Designing a minibinder for a bacterial DUF4258 domain-containing protein

A single histidine, the only one in the target chain, sat in a helix at the binding site, alongside strands bearing isoleucines, a valine and a tyrosine. The target was a bacterial DUF4258 domain-containing protein, and its partner was a 93-residue minibinder. All structures and binding effects here were predicted by computation, not measured in experiments.

Target sequence: MNFIFSNHALQELQRRGLQQNMVESVLNNPQQIIEEKEGRKAYQSQVDFGGGKIYLVRVIVADNIDPAVVITAYRTSKITKYWI

Starting binder: DLEKLIEKFNKEFGVKFFISEFEDEEGEPQLYINIVKDNKAFDLVMPANEKAYEKAEKLIEKLKKIDQKDILSKKGSGGDEKLEKELQDFLNQ

Backbone model:
């Protein structure tokens, strides 16, 4: 599946200091893919950000459009909220 | 009916107008809006409430009134800047 990053996603990655290549690695090899509603999925992985600080990286993808669009991406400490 | 409005707009103008609801990192519902033509994308995000969906419908109606040549005109950043300004003005209503 081909992905493009929305302008919003690129701006949010810069604001959050989240590296695009790390987000791309989650997209290409996600630990989990969650369908949150029709046409929208979260590609997500637990990532060590150093010193054993584990965050869930969630990449929000709209895939009812071709190419699929990365709407945004973020990290969260609320792993149990989203992890299956 | 917003979905029907979007389908009619996209067919008539050859533009991909797209919306998707998602939760941000705080769990707050957000509405993603995207307009794609010829590999150029304009997008925005706003809180997903009833007013946001009403604004999306009004945005489509506003875009129908804008000359398609002006939407597609890419003389440097001028055309993109005009569309972005009109979208920002719409959002401030």
């Amino acid at each position: 599946m081909n992905f493009i990053f929305s302008n919003h996603a690129l701006q949010e990655l810069q604001r959050r200091g989240l590296q695009q290549n790390m987000v791309e690695s989650v997209l290409n090899n996600p630990q989990q893919i969650i369908e949150e509603k029709e046409g929208r999925k979260a590609y997500q992985s637990q990532v060590d950000f150093g010193g054993g600080k584990i965050y869930l990286v969630r990449v929000i993808v709209a895939d009812n459009i071709d190419p699929a669009v990365v709407i945004t991406a973020y990290r969260t400490s609320k792993i149990t909220k989203y992890w299956i | 009916d917003l979905e029907k409005l979007i389908e009619k707009f996209n067919k008539e103008f050859g533009v991909k107008f797209f919306i998707s609801e998602f939760e941000d990192e705080e769990g707050e519902p957000q509405l993603y809006i995207n307009i794609v033509k010829d590999n150029k994308a304009f997008d925005l995000v706003m809180p997903a409430n009833e007013k946001a969906y009403e604004k999306a419908e009004k945005l489509i109606e506003k875009l129908k009134k804008i000359d398609q040549k002006d939407i597609l005109s890419k003389k440097g950043s001028g055309g993109d800047e005009k569309l972005e300004k009109e979208l920002q003005d719409f959002l401030n209503q």

At the outset, the binder's first strand laid F18 against target A62 and N64, and F22 against target R40, I60, I71 and T72. Its second strand brought Y32 to target S6, V69 and I71, and its third brought D43 and V45 to the target's histidine, H8. Binder E21 and E25 formed salt bridges with target K37 and R16, respectively. Each step changed the best binder so far, called the reference, and was judged against it.

Step 1. The predicted annotation for S20G with V45A was affinity-reducing. Binder V45 had rested on target H8, which the shorter alanine hardly reached, and glycine at 20 gave up a faint touch on target I71. The pose shifted as well. Lost packing or a more flexible strand could have been responsible, and the starting design remained the reference.

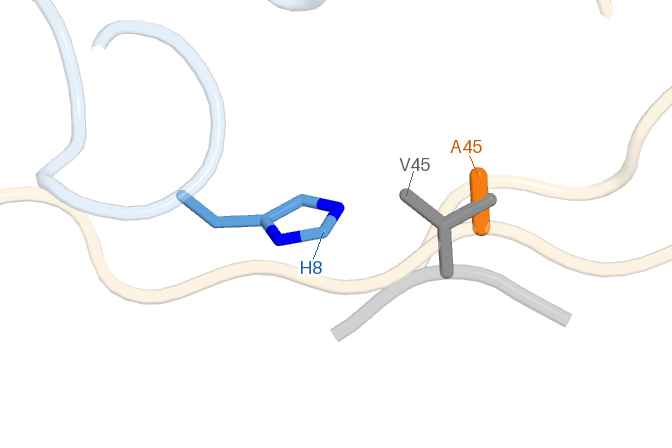
V45A beside target H8, with the old side chain gray, the new one orange and the target blue. The close-ups each come from a single predicted structure, whose polar contacts are dashed; the text counts only contacts that most of the models share.

Step 2. All told, the F18Y and E25L variant was predicted to bind far more weakly. No reliable pose emerged, leaving only the old contacts to reason from. Leucine could not keep the salt bridge to target R16, and tyrosine added a hydroxyl to the ring that had lain against target A62 and N64. Either might have been costly.

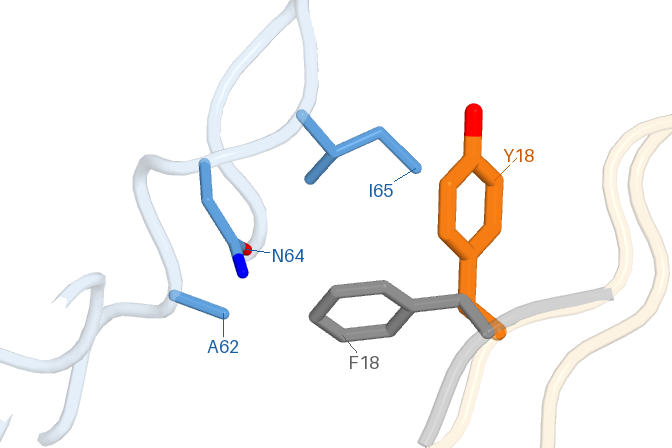
F18Y laid onto the earlier pose, near target A62, N64 and I65.

Step 3. The computed binding verdict on E21Y with F22D was much worsened. The binder could not be placed with confidence. Tyrosine removed the charge that had paired with target K37, while aspartate put a charge where a ring had covered target I60 and I71. Burying a carboxylate among hydrocarbons is expensive, which made F22D a plausible cause, though it was not isolated.

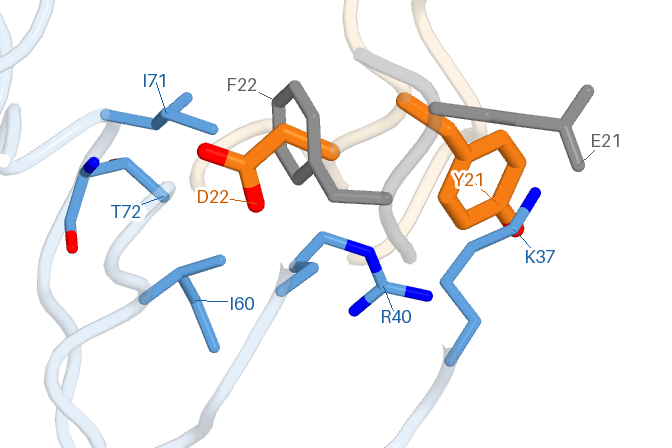
F22D and E21Y laid onto the earlier pose, with target K37, R40, I60, I71 and T72.

Step 4. V36M was a predicted gain for binding. Valine, on the binder's second strand, had made no lasting contact, whereas methionine just reached target I4, I65 and V69. Its longer, flexible side chain probably suited that nonpolar patch. Elsewhere, binder K16 gained a hydrogen bond to the backbone of target D66, and binder F18 and D43 settled against target V69 and H8, respectively. This became the reference.

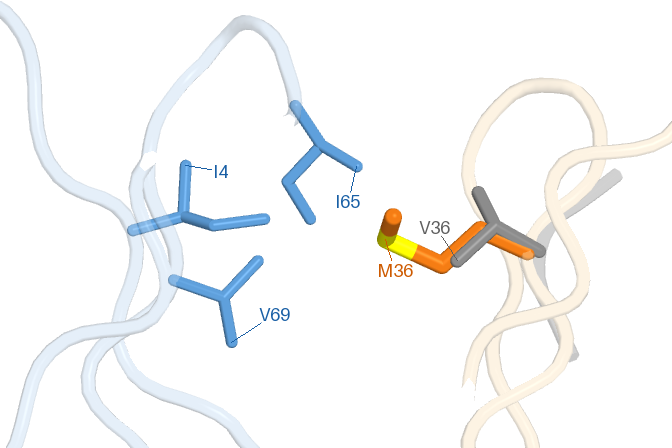
V36M with target I4, I65 and V69.

Step 5. With F18V, E21Q, E23M and D24Y, the binder was expected to underperform the reference by a wide margin. No trustworthy pose was found. Binder E23 and D24 had only grazed target Y74, so suspicion fell more on losing the ring against target A62, I65 and V69, or the charge facing target K37. The four first-strand changes could not be separated.

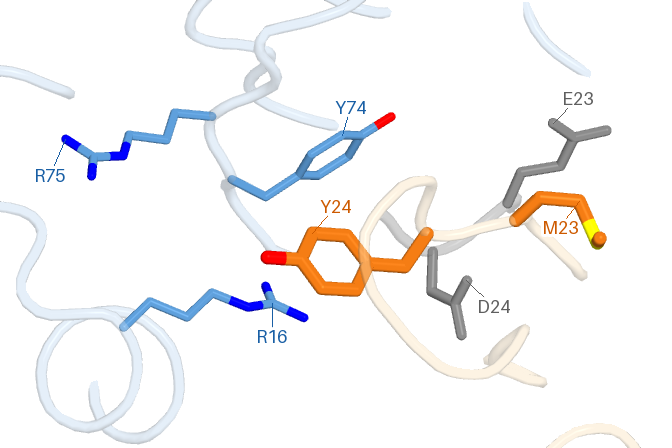
D24Y and E23M with target R16, Y74 and R75.

Step 6. On this prediction, F22N with D43Y would make binding far weaker. The complex had no dependable geometry. Binder D43 had hydrogen-bonded to the backbone of target N7 and H8, at the start of a helix, where a small carboxylate typically fits better than a bulky ring. Asparagine at 22 also removed a broad nonpolar surface.

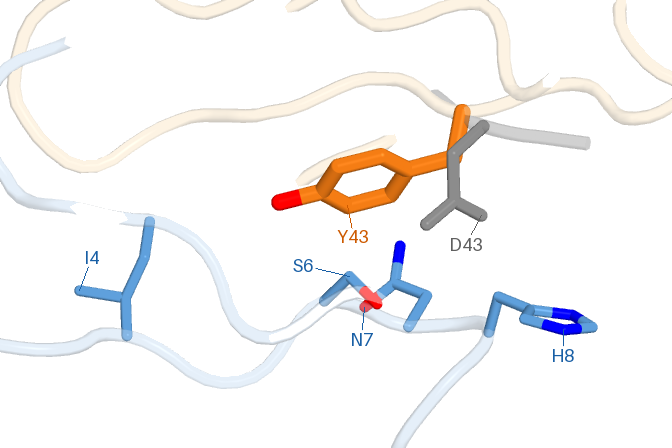
D43Y laid onto the earlier pose, near target I4, S6, N7 and H8.

Step 7. F22D with E25L was annotated as strongly affinity-reducing in the prediction. Again the binder found no convincing placement. The pair put an acid at the position facing target I60 and I71 and took one away from target R16, so both changes appeared to oppose the local chemistry.

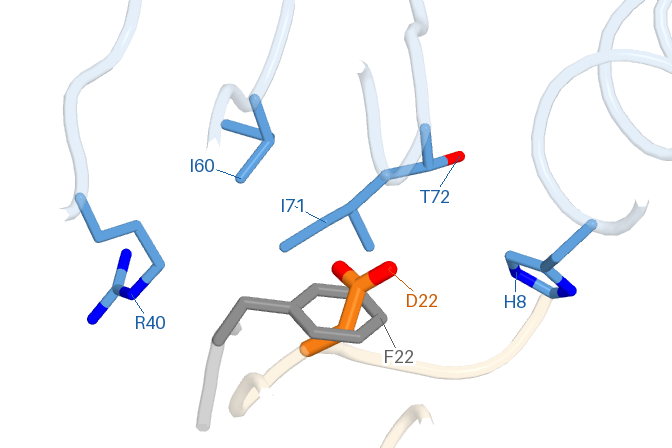
F22D laid onto the earlier pose, among target H8, R40, I60, I71 and T72.

Step 8. Altogether, the E21V and F22D variant was computed to bind much more weakly. Its pose was unresolved. Valine generally suits a strand, but could not replace the salt bridge to target K37. F22D had now fared badly with three different partners, which strengthened the case against it without proving it.

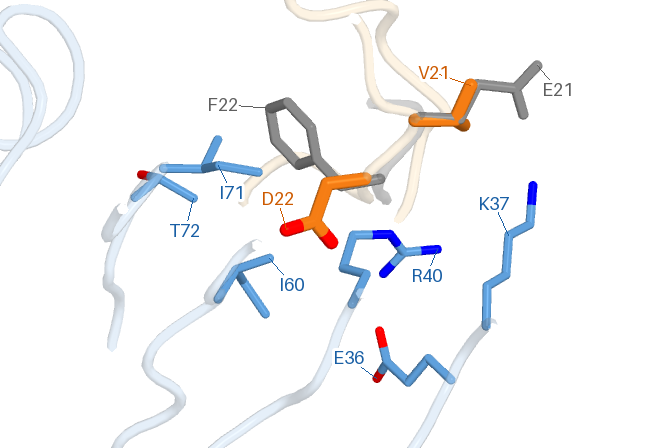
F22D and E21V laid onto the earlier pose, with target K37, R40, I60 and I71.

Step 9. For F18W, F22D, D43N and V45S, the modelled verdict was sharply worsened binding. No credible arrangement remained to inspect. The changes enlarged one first-strand ring and removed another, neutralized the acid by target N7 and H8, and made a nonpolar contact with that histidine polar. With F22D present, little could be learned about the others.

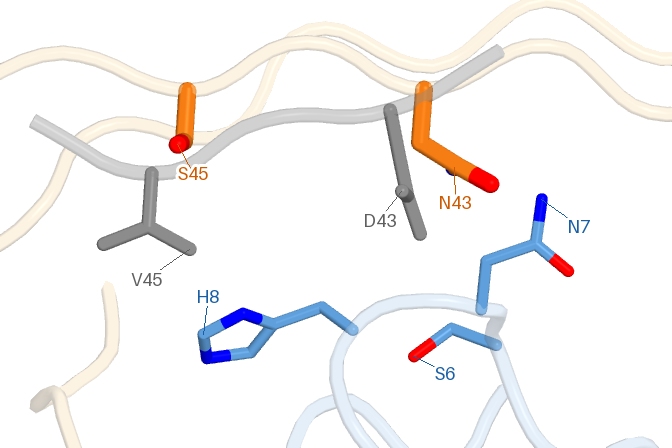
D43N and V45S laid onto the earlier pose, beside target S6, N7 and H8.

Step 10. F18V with A41S was a large predicted loss for binding. Binder F18 had spanned target A62, I65 and V69, but valine kept only I65. Position 41 lost its backbone hydrogen bond to target N7, and binder D43 stopped packing against target H8. The ring's reach probably mattered, consistent with step 5, although A41S may have contributed.

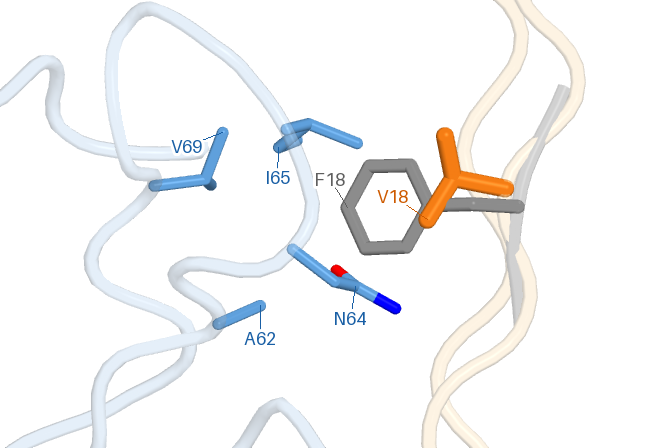
F18V with target A62, N64, I65 and V69.

Step 11. Assessed with Y32F and A41H, the binder was predicted to outperform the reference. Without its hydroxyl, the ring at 32 kept target S6 and I71 and added V69. Histidine at 41 traded the backbone bond to target N7 for packing against target I4 and S6. Better surface coverage may have outweighed the loss of binder E21's salt bridge to target K37. Both changes were carried forward, sharing the credit.

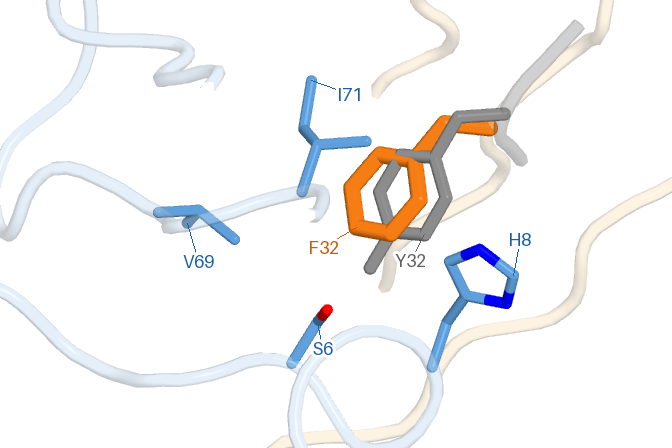
Y32F with target S6, H8, V69 and I71.

Step 12. By this prediction, F42W with G76Y would leave binding about the same. Tryptophan on the third strand merely brushed target N7, while the loop tyrosine lost glycine's faint contact with it. The added bulk apparently found little to lie against, and neither change was kept.

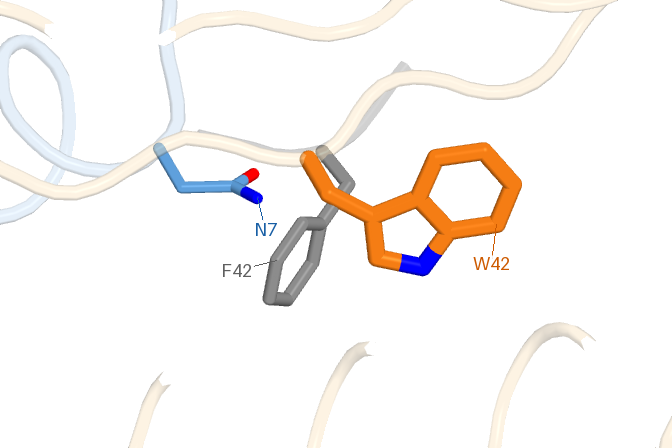
F42W near target N7.

Step 13. The computed annotation for F22I was affinity-reducing. Phenylalanine had contacted target R40, I71 and T72, while isoleucine held only I71. Binder E21 also lost its backbone hydrogen bond to target R40 and came near the like-charged target E38. This isolated change suggested that hydrophobicity alone was insufficient, and that the broad, flat ring mattered. F22 stayed.

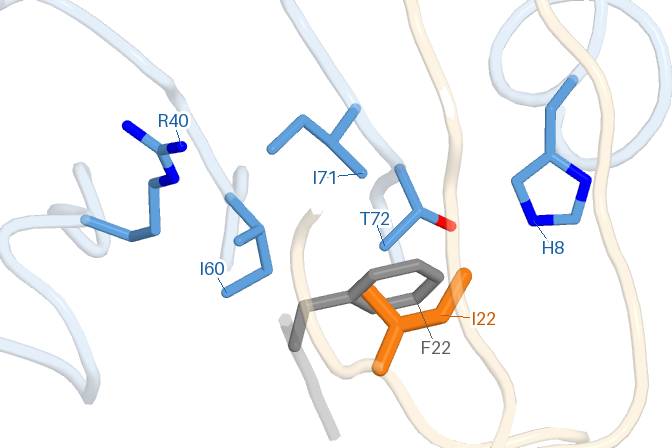
F22I among target H8, R40, I60, I71 and T72.

Step 14. Overall, the I19V and E28I variant was expected to bind much as the reference did. Neither strand position had a persistent target contact before or after, which plausibly explained why trimming one and removing the other's charge mattered little. The reference stood.

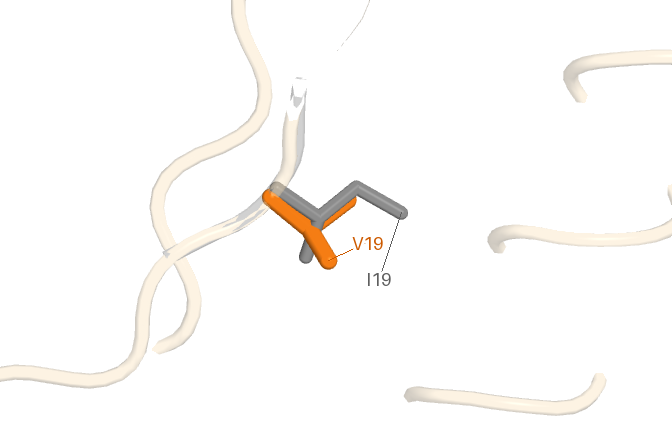
I19V, with no target residue close enough to be drawn.

Step 15. The predicted binding verdict on S20T, E25Y, G79K and E84K was improved. In the loop, tyrosine at 25 replaced the salt bridge to target R16 with a hydrogen bond and still lay against target R16 and Y74. Threonine at 20 only skimmed target R40 and I71, as serine had, though it may have steadied the strand. Neither helix lysine held a target contact, and binder E21 regained its salt bridge to target K37. All four changes entered the reference, with no single cause established.

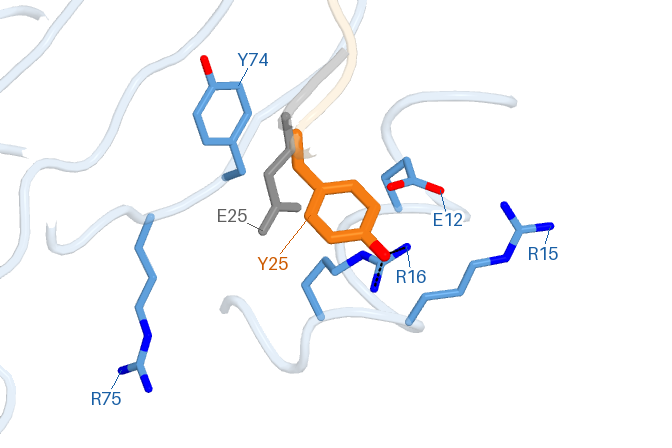
E25Y with target E12, R15, R16, Y74 and R75.

Step 16. Y25E with K75E was binding-neutral in the model. Glutamate at 25 restored the salt bridge to target R16 and kept the packing, while binder E75 lightly touched target N7 and L10. Unless the two changes offset each other, position 25 accepted either residue, so tyrosine alone was unlikely to explain the previous gain. The reference kept Y25 and K75.

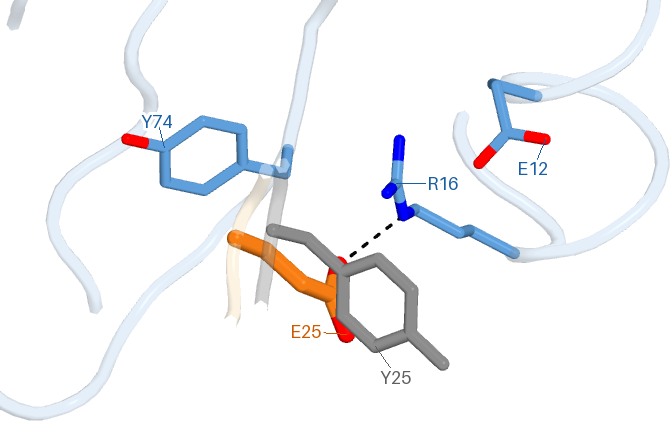
Y25E with target E12, R16 and Y74.

Step 17. Carrying K16T, E21G, H41R and K84R, the binder was predicted to fall far short of the reference. Threonine lost the lysine's packing against target I65 and its hydrogen bond to the target D66 backbone. Glycine kept backbone bonding but gave up the salt bridge to target K37. Binder R41 still met target I4, and R84 stayed out of contact, so the first-strand changes seemed the likelier causes.

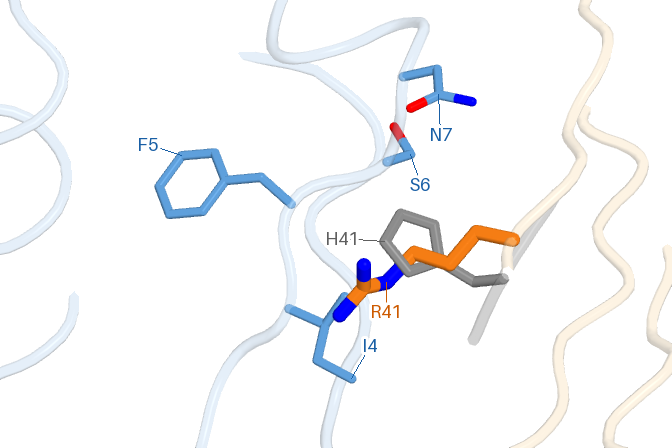
H41R with target I4, F5, S6 and N7.

Step 18. As modelled, K16I with M36V would make binding much weaker. Isoleucine only grazed target I65 and D66, with no side-chain donor for a hydrogen bond. Valine withdrew from target I4, I65 and V69, where methionine had by now been well packed. That agreed with step 4, and both positions appeared to need reach.

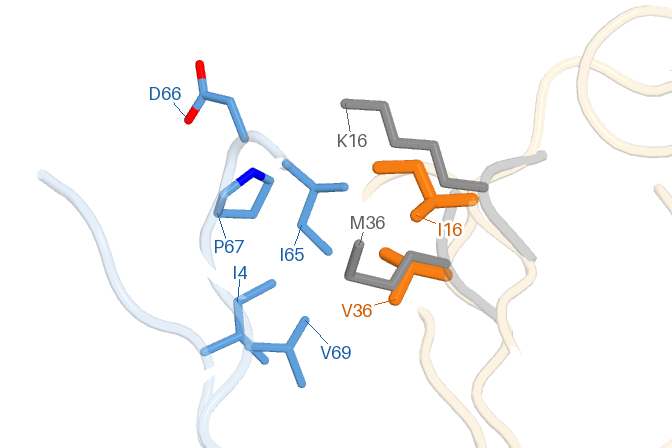
M36V and K16I with target I4, I65, D66, P67 and V69.

Step 19. The predicted annotation for E21I, Y25Q, F32L and D43T was strongly affinity-reducing. No pose could be trusted. The binder had surrendered its charge facing target K37, its rings against target Y74 and I71, and its carboxylate by target N7 and H8. Any of these could have contributed, and none of the changes was kept.

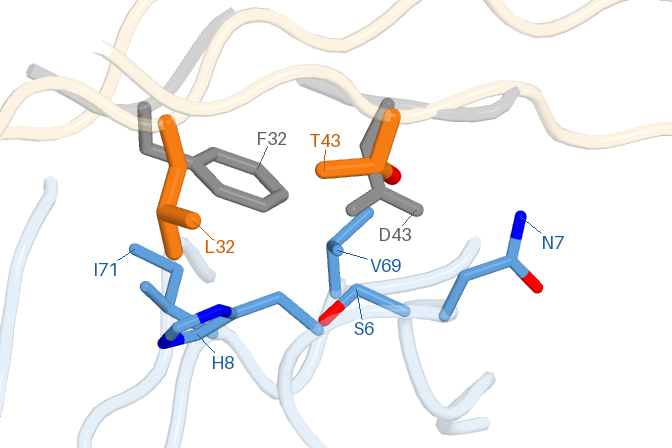
D43T and F32L laid onto the earlier pose, with target S6, N7, H8, V69 and I71.

The best design overall came from step 15 and carried S20T, E25Y, Y32F, M36 in place of valine, A41H, G79K and E84K. It was predicted to bind far better than the start, with a confidently modelled interface.

Final binder: DLEKLIEKFNKEFGVKFFITEFEDYEGEPQLFINIMKDNKHFDLVMPANEKAYEKAEKLIEKLKKIDQKDILSKKGSGKDEKLKKELQDFLNQ

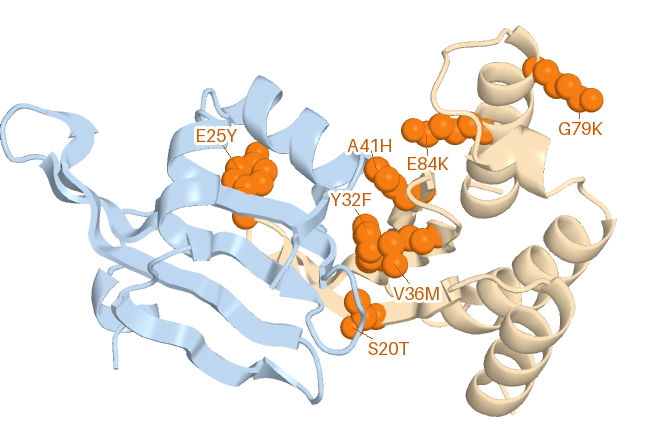
The whole final complex, with the target pale blue, the binder pale orange and side chains that differ from the start as orange spheres.

What the predictions favored was broad nonpolar coverage of the target's strands and an adjoining loop. That meant phenylalanine at binder 22 against target R40, I71 and T72, at 18 against target A62, I65 and V69, and at 32 against target S6, V69 and I71. A long methionine at 36 reached target I4, I65 and V69, while binder H41 and V45 covered target I4 and H8, respectively. Only positions 22 and 36 were tested alone, so those preferences were the firmest.

Around that core, the predictions favored a lysine at binder 16 reaching the target D66 backbone, a glutamate at 21 facing target K37, and an aspartate at 43 meeting the backbone of target N7 and H8. Either tyrosine or glutamate at 25 appeared to serve target R16 and Y74. They disfavored designs that made position 22 polar or charged, shortened the main packing side chains, or removed those polar partners, and they offered no reward for the extra bulk tried at positions 42 and 76.